The target is the glyoxalase/bleomycin resistance protein/dioxygenase from Cupriavidus basilensis.

Target sequence: MEESMGEPFRYRELGYAALTVADLERSISFYRDLIGLELTGRTDGMAFMRCSSDHHNLVLYQGADPGLRRVAFELESRLEVDKAYRHFESRGLQPVEVECEECKALNQGRTFRVKEPASGLTFEFYAEVIQMIRPFTSSLDENRKTWPCSYWRKLV

Starting minibinder sequence: SLFELFREVAERSREFVTLAGQIGEYLPPDIPPEAKELGRKVLEAMEEGDYEKAVEYAEELLRVLSR

The predicted pose of the binder on its target:
């Protein structure tokens, strides 16, 4: 990670994206069997997929309007989430706290979201995503027990 | 600026994710070897952080699966 030029908070990486998909089972099959992500868990209407030790790097929601739901950035700590919240608040961007119940359902710690005014994109900032004890294993390469996942890390 | 960085990341992620969703709709029961190889190349490009290359491979994958 490169040294920041006075950033108001420290971030670790782009942690995950959330999608709304029309056919959850087909999307799970695509991401697992063709792209090689691992299914970490699923609930009614949701699936969590990973390509790292994080609980999720992709979250799928079953829904009628497919598309990008949000992009989420993992910060280094809960303290950094506090700093980021205050930063966006001071800029008039009206960050919205995610309730503890939803954070638990996402298997992560403190979380807030902010809608970027020009684009309407929902950004999420969080910390302390659950780390999986079992190493990531891709279905595409059974000889590969663990490999670095840079899908989200290049941005740091 | 920090927002410009996050916006660029979000736009690149959106482009890839949209393509991946489209590819998922065309998945056959038996995935051809060419499609598996392209999927591997998409993953390699993502591991390297080369999102432009990942999108290019995903577009080719969609063409192969939709023929």
């Amino acid at each position: 990670m490169e040294e920041s030029m006075g950033e108001p908070f420290r971030y670790r990486e782009l942690g995950y994206a959330a999608l709304t998909v029309a056919d959850l089972e087909r999307s799970i099959s695509f991401y697992r069997d063709l792209i090689g992500l691992e299914l970490t868990g699923r609930t009614d209407g949701m699936a969590f997929m990973r390509c790292s030790s994080d609980h999720h790097n992709l979250v799928l929601y079953q829904g009628a309007d497919p598309g990008l739901r949000r992009v989420a950035f993992e910060l280094e700590s809960r303290l950094e989430v506090d700093k980021a919240y205050r930063h966006f608040e001071s800029r008039g961007l009206q960050p919205v706290e995610v309730e503890c119940e939803e954070c638990k359902a996402l298997n992560q710690g403190r979380t807030f979201r902010v809608k970027e005014p020009a684009s309407g994109l929902t950004f999420e900032f969080y910390a302390e995503v659950i780390q999986m004890i079992r190493p990531f294993t891709s279905s595409l390469d059974e000889n590969r027990k663990t490999w670095p996942c840079s899908y989200w890390r290049k941005l740091v | 600026s920090l927002f410009e960085l996050f916006r660029e990341v979000a736009e690149r992620s959106r482009e890839f994710v949209t393509l991946a969703g489209q590819i998922g709709e065309y998945l056959p029961p038996d995935i051809p070897p060419e499609a598996k190889e392209l999927g591997r190349k998409v993953l390699e490009a993502m591991e390297e952080g080369d999102y432009e290359k990942a999108v290019e491979y995903a577009e080719e994958l969609l063409r192969v699966l939709s023929r």

All structures and binding outcomes here are computed predictions, not laboratory measurements.

## Design 1: Positions 2 and 42

Leu2Ala + Val42Thr shortens a side chain in the binder's first helix and adds a hydroxyl in its second. The starting binder has no reliable placement on the target, so its contacts are unknown. Adding these changes should make binding weaker. The variant cannot be placed either, leaving the decline unexplained, and the start remains the current lead.

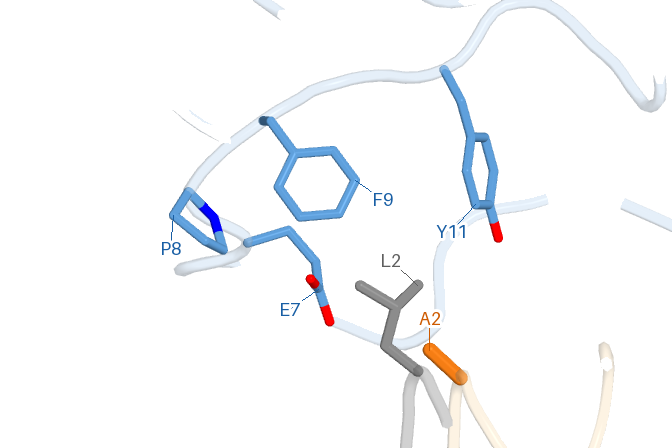
Leu2Ala near target Glu7, Pro8, Phe9 and Tyr11, with the old side chain gray, the new one orange and target residues blue. Each close-up shows one of several predicted models, with close polar atoms joined by dashes; the text counts only contacts that most of the models share.

## Design 2: Positions 31 and 40

Ile31Leu + Arg40Glu reshapes a loop residue and reverses a charge in helix 2, neither with known partners. The pair is likely a setback. Placement stays uncertain, so contacts offer no reason, and both changes are dropped.

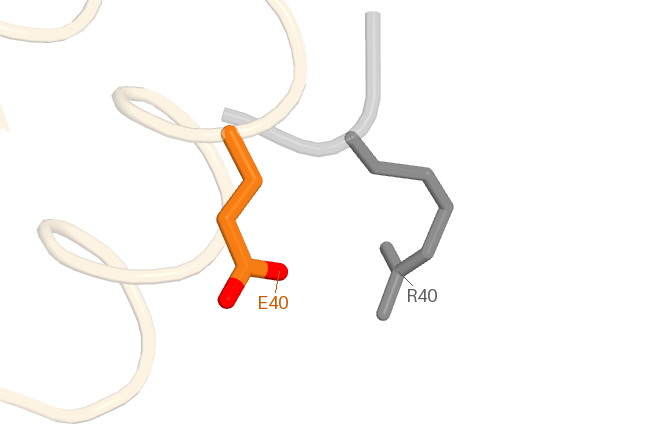
Arg40Glu, with the old binder laid onto the new pose and no target residue close enough to draw.

## Design 3: Positions 5 and 24

Leu5Tyr + Gly24Glu replaces two helix 1 residues whose contacts are likewise undefined. Predicted binding is sharply up against the current lead. Tyr5 rests against target Tyr11, while Glu24 hydrogen-bonds to target Ser27 and lies along target Phe30. Footholds at both ends of the helix may settle its position, though this comparison cannot divide the credit. This design becomes the current lead.

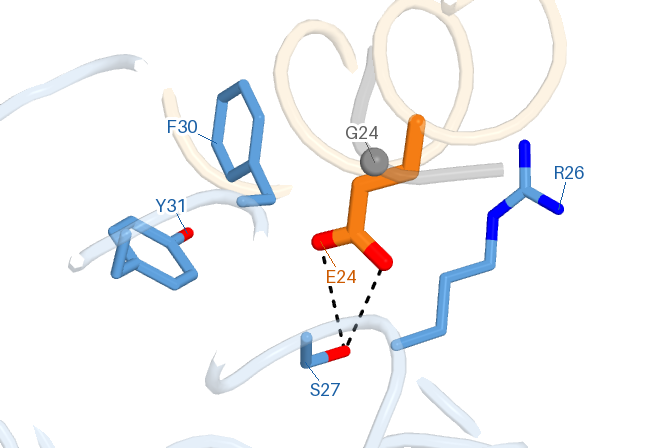
Gly24Glu with target Arg26, Ser27, Phe30 and Tyr31.

## Design 4: Positions 16 and 49

Phe16Gln + Gly49Arg replaces a helix 1 ring touching target Tyr31 and a loop glycine with no consistent partner. In this variant, recognition of the target is predicted to be far poorer. The binder shifts, Gln16 meets target Leu155, Arg49 finds no lasting contact, and binder Ser13 and Val17 leave target Leu68. Losing the aromatic pairing is a plausible but untested cause. Neither change is kept.

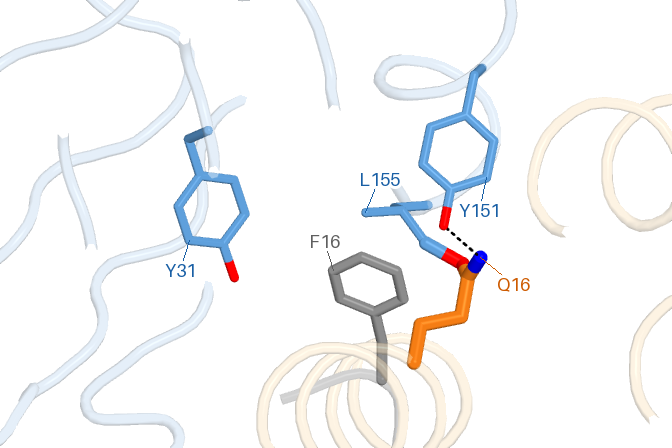
Phe16Gln with target Tyr31, Tyr151 and Leu155.

## Design 5: Positions 2, 6 and 14

Leu2Asp + Phe6Pro + Arg14Leu alters helix 1. Leu2 touches target Phe9, Phe6 sits among target Tyr11, Phe73, Phe123 and Phe125, and Arg14 grazes target Leu68 and Leu121. Adding all three should leave binding about the same.

Asp2 hydrogen-bonds to target His87 and forms a salt bridge with target Arg91, Pro6 retains only target Phe73 and Phe123, and Leu14 meets target Leu68. New polar contacts may offset the reduced aromatic packing. The current lead stands.

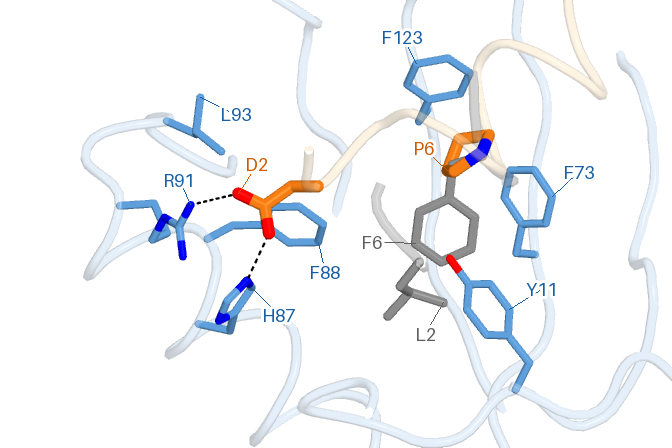
Phe6Pro + Leu2Asp with target residues including Phe73, His87, Arg91 and Phe123.

## Design 6: Position 24

Glu24Ala trims the helix 1 side chain that engages target Ser27 and Phe30. It is likely a major setback. The binder shifts, and Ala24 touches only target Arg26. A methyl group has neither glutamate's reach nor its hydrogen-bonding ability, which probably explains the loss. Glu24 stays.

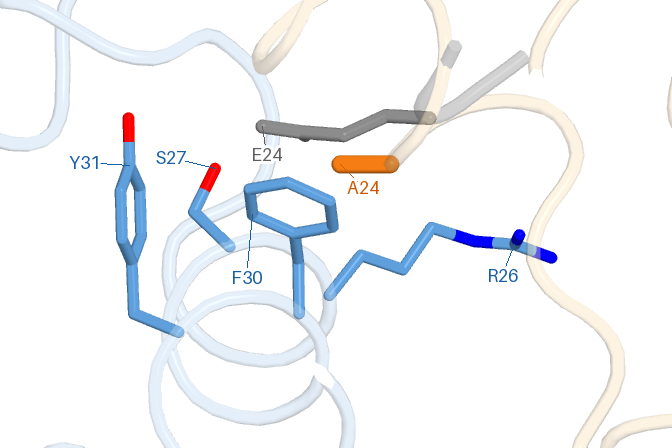
Glu24Ala with target Arg26, Ser27, Phe30 and Tyr31.

## Design 7: Position 27

Leu27Gly removes a loop side chain lying against target Phe30. Predicted binding is far down against the current lead. The binder can no longer be placed reliably, perhaps because glycine both gives up a hydrophobic contact and loosens the loop. Leu27 is retained.

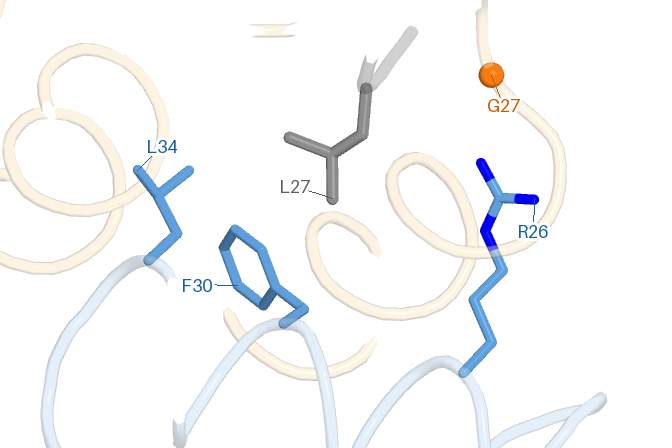
Leu27Gly laid onto the earlier design's pose, with target Arg26, Phe30 and Leu34.

## Design 8: Positions 6, 14 and 43

Phe6Met + Arg14Gln + Leu43Trp changes the ring in the aromatic cluster, the lightly engaged arginine, and a helix 2 leucine touching target Ile35, Gly36 and Phe136. In this variant, modelled recognition is much poorer.

Met6 stays among aromatic residues and Gln14 meets target Leu68. Trp43 reaches target Ile35, Leu37, Trp147 and Cys149, but the binder shifts and its Phe16 loses target Tyr31. The bulky indole may be displacing it, although no change is isolated here. All three are discarded.

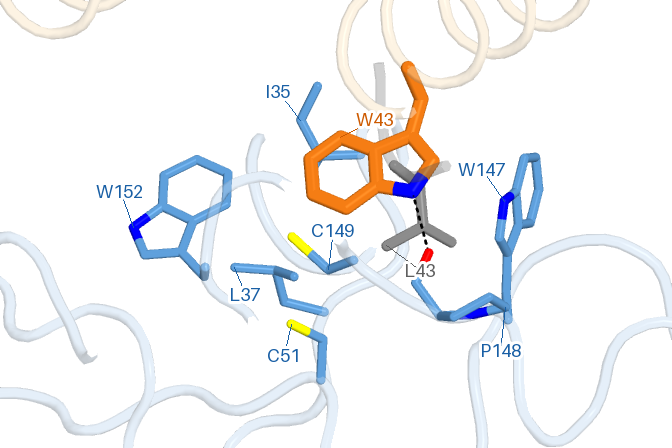
Leu43Trp with target residues including Ile35, Leu37, Trp147 and Cys149.

## Design 9: Position 14

Arg14Gln alone removes the charge that skims target Leu68 and Leu121. Adding it should make binding no different. Gln14 leans on target Leu68, suggesting a tolerant edge position and pointing to the other changes as the trouble in Design 8. The current lead keeps Arg14.

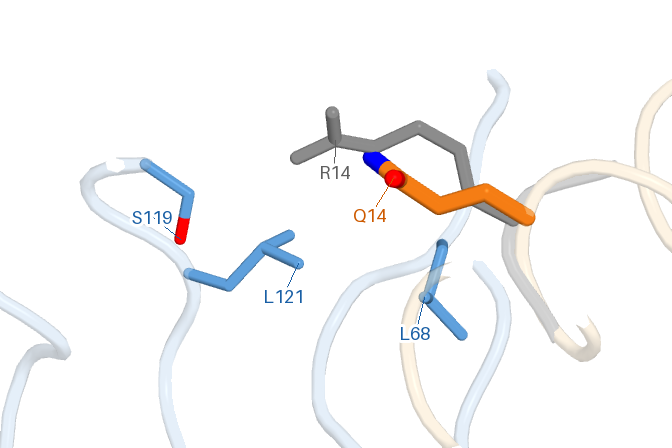
Arg14Gln with target Leu68, Ser119 and Leu121.

## Design 10: Position 47

Glu47Ile replaces an acidic helix 2 residue resting on target Cys51. It is likely an improvement. Ile47 keeps that contact and adds target Trp147. This largely nonpolar patch may prefer a side chain that offers hydrocarbon surface without a negative charge. The change joins the current lead.

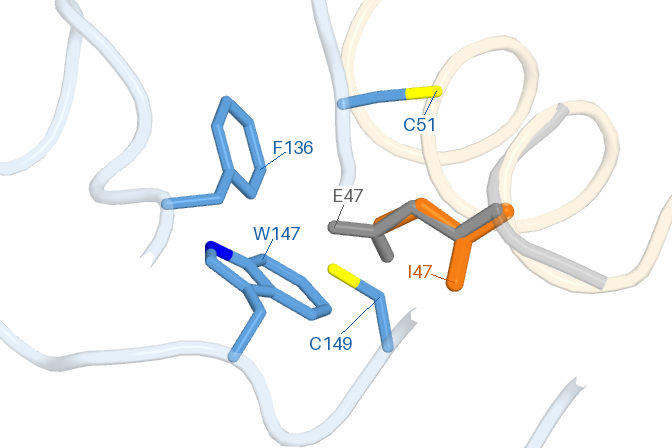
Glu47Ile with target Cys51, Phe136, Trp147 and Cys149.

## Design 11: Positions 13, 40 and 49

Ser13Ile + Arg40Phe + Gly49Arg spans helix 1, helix 2 and the following loop. Ser13 touches target Leu68, Arg40 brushes target Leu34, Leu140, Asp141 and Trp147, and Gly49 just reaches target Glu13. Predicted binding is up against the current lead.

Ile13 nestles among target Leu14, Leu68 and Val71, and Phe40 meets target Trp147. Arg49, unengaged in Design 4, now forms a salt bridge with target Glu13 and hydrogen-bonds to the backbone of target Leu14. Each match is chemically sensible, so any could contribute. All three carry forward.

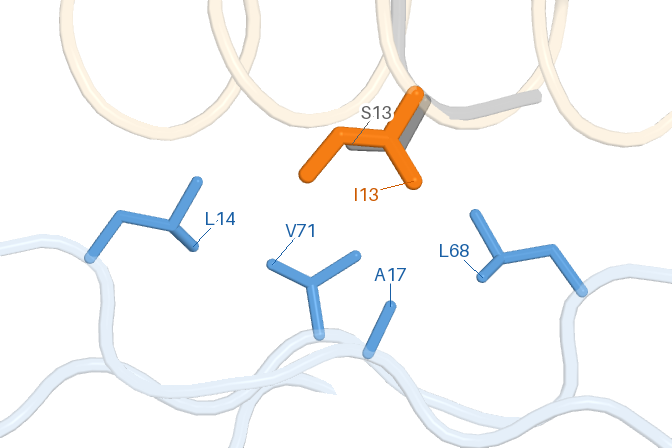
Ser13Ile with target Leu14, Ala17, Leu68 and Val71.

## Design 12: Position 10

Ala10Gly deletes a helix 1 methyl group facing target Val71 and Phe123. In this variant, recognition is expected to remain intact. Gly10 makes only glancing contacts, but binder Arg14 gains a hydrogen bond to the backbone of target Ser119, possibly compensating. Ala10 stays.

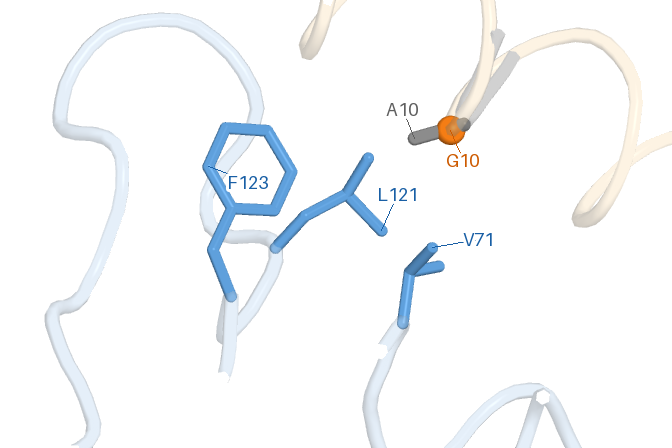
Ala10Gly with target Val71, Leu121 and Phe123.

## Design 13: Positions 17 and 30

Val17Ser + Asp30Glu changes a helix 1 valine touching target Leu19, Gly67 and Leu68, and a loop residue without a regular partner. Adding the pair should leave binding much as it is. Ser17 keeps only target Leu19, so the other contacts appear dispensable. Neither change is adopted.

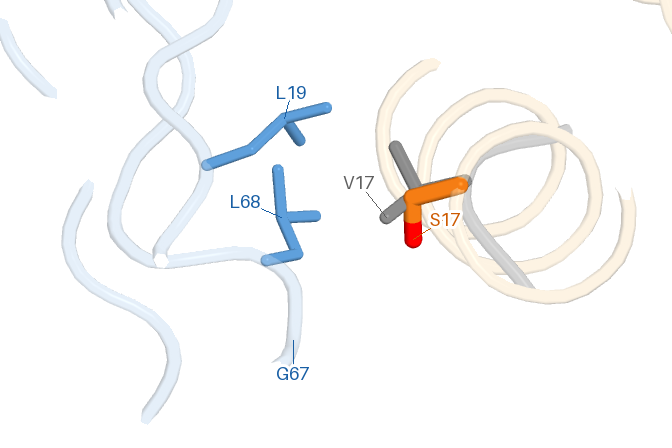
Val17Ser with target Leu19, Gly67 and Leu68.

## Design 14: Positions 14 and 47

Arg14Leu + Ile47Arg replaces the arginine grazing target Leu68, Ser119 and Leu121, and the isoleucine now against target Cys51, Tyr151 and Trp152. The pair is likely a wash. Leu14 meets target Leu68, while Arg47 touches target Cys51 and Phe136 and hydrogen-bonds to the cysteine's backbone. Arginine's hydrocarbon stem and polar tip may together substitute for isoleucine. The current lead is unchanged.

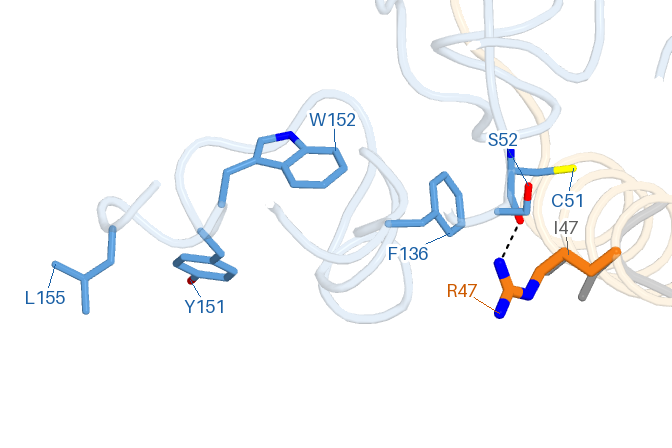
Ile47Arg with target residues including Cys51, Phe136, Tyr151 and Trp152.

## Design 15: Positions 2 and 14

Leu2Val + Arg14Leu shortens the residue on target Phe9 and again replaces the arginine near target Leu68. Predicted binding is flat against the current lead. Val2 and Leu14 contact those same respective partners, which suggests little has been disturbed. Neither is carried forward.

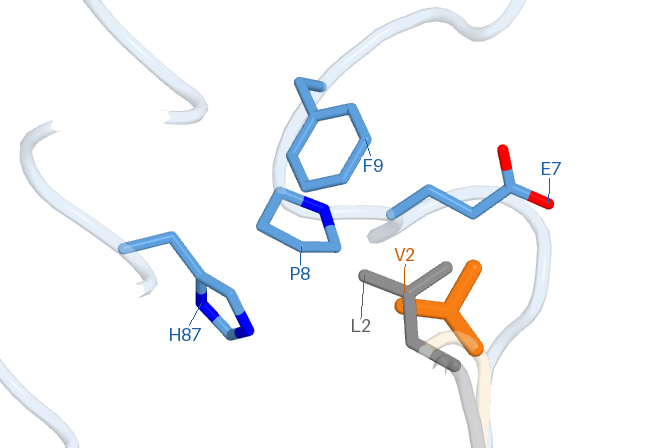
Leu2Val with target Glu7, Pro8, Phe9 and His87.

## Design 16: Positions 20 and 44

Ala20Tyr + Glu44Met enlarges a helix 1 residue facing target Phe30 and replaces a helix 2 residue brushing target Tyr151. In this variant, computed recognition is far poorer.

Tyr20 contacts target Phe30, Tyr31 and Ile35, while Met44 has no stable partner. Binder Phe16 loses target Tyr31, binder Leu43 loses target Ile35, and binder Arg49 loses its hydrogen bond to the target backbone. The large ring may crowd out its neighbors, though it is not tested alone. Both changes are dropped.

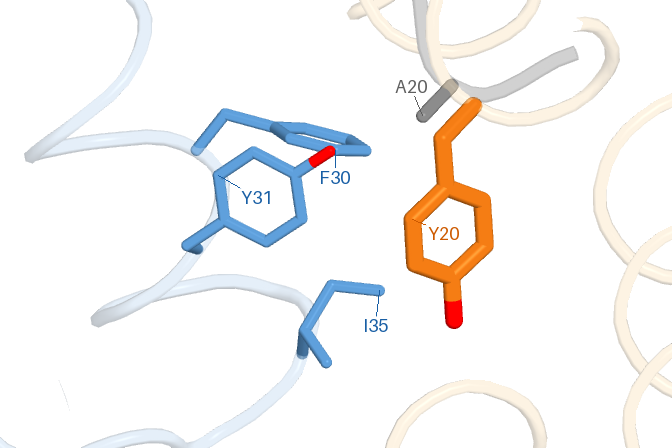
Ala20Tyr with target Phe30, Tyr31 and Ile35.

## What the predictions favor

Design 11 is the best overall, with a confidently modelled interface and far better predicted binding than the start. It carries Leu5Tyr + Ser13Ile + Gly24Glu + Arg40Phe + Glu47Ile + Gly49Arg.

Final sequence: SLFEYFREVAERIREFVTLAGQIEEYLPPDIPPEAKELGFKVLEAMIERDYEKAVEYAEELLRVLSR

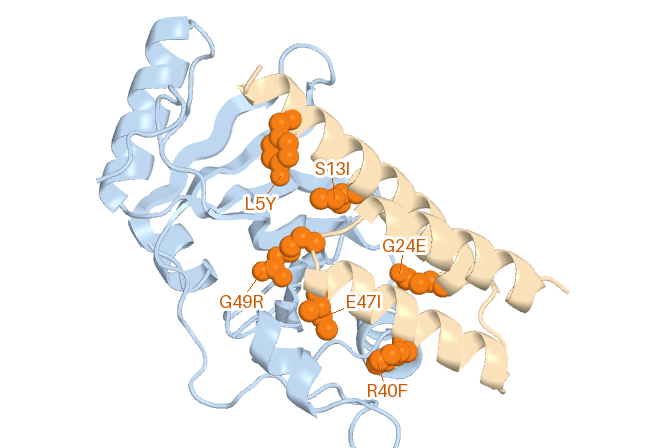
The final complex, with the target pale blue, the binder pale orange and side chains that differ from the start as orange spheres.

The predictions favor a broad hydrophobic face with a few polar anchors. Single changes give the clearest guidance: a hydrogen-bonding glutamate at binder position 24 for target Ser27, a hydrophobic residue at 27 for target Phe30, and isoleucine over glutamate at 47 beside target Cys51.

Grouped changes suggest aromatic residues at binder positions 5, 16 and 40, facing target Tyr11, Tyr31 and Trp147, respectively. They also support aliphatic residues at 13 and 43, and arginine at 49 opposite target Glu13. Binder positions 2, 10, 14 and 17 appear more forgiving, and 47 seems to accept arginine.

The predictions argue against trimming binder positions 24 or 27 and, less certainly, against a polar residue at 16 or a bulky ring at 20 or 43, where new contacts may come at the expense of established ones.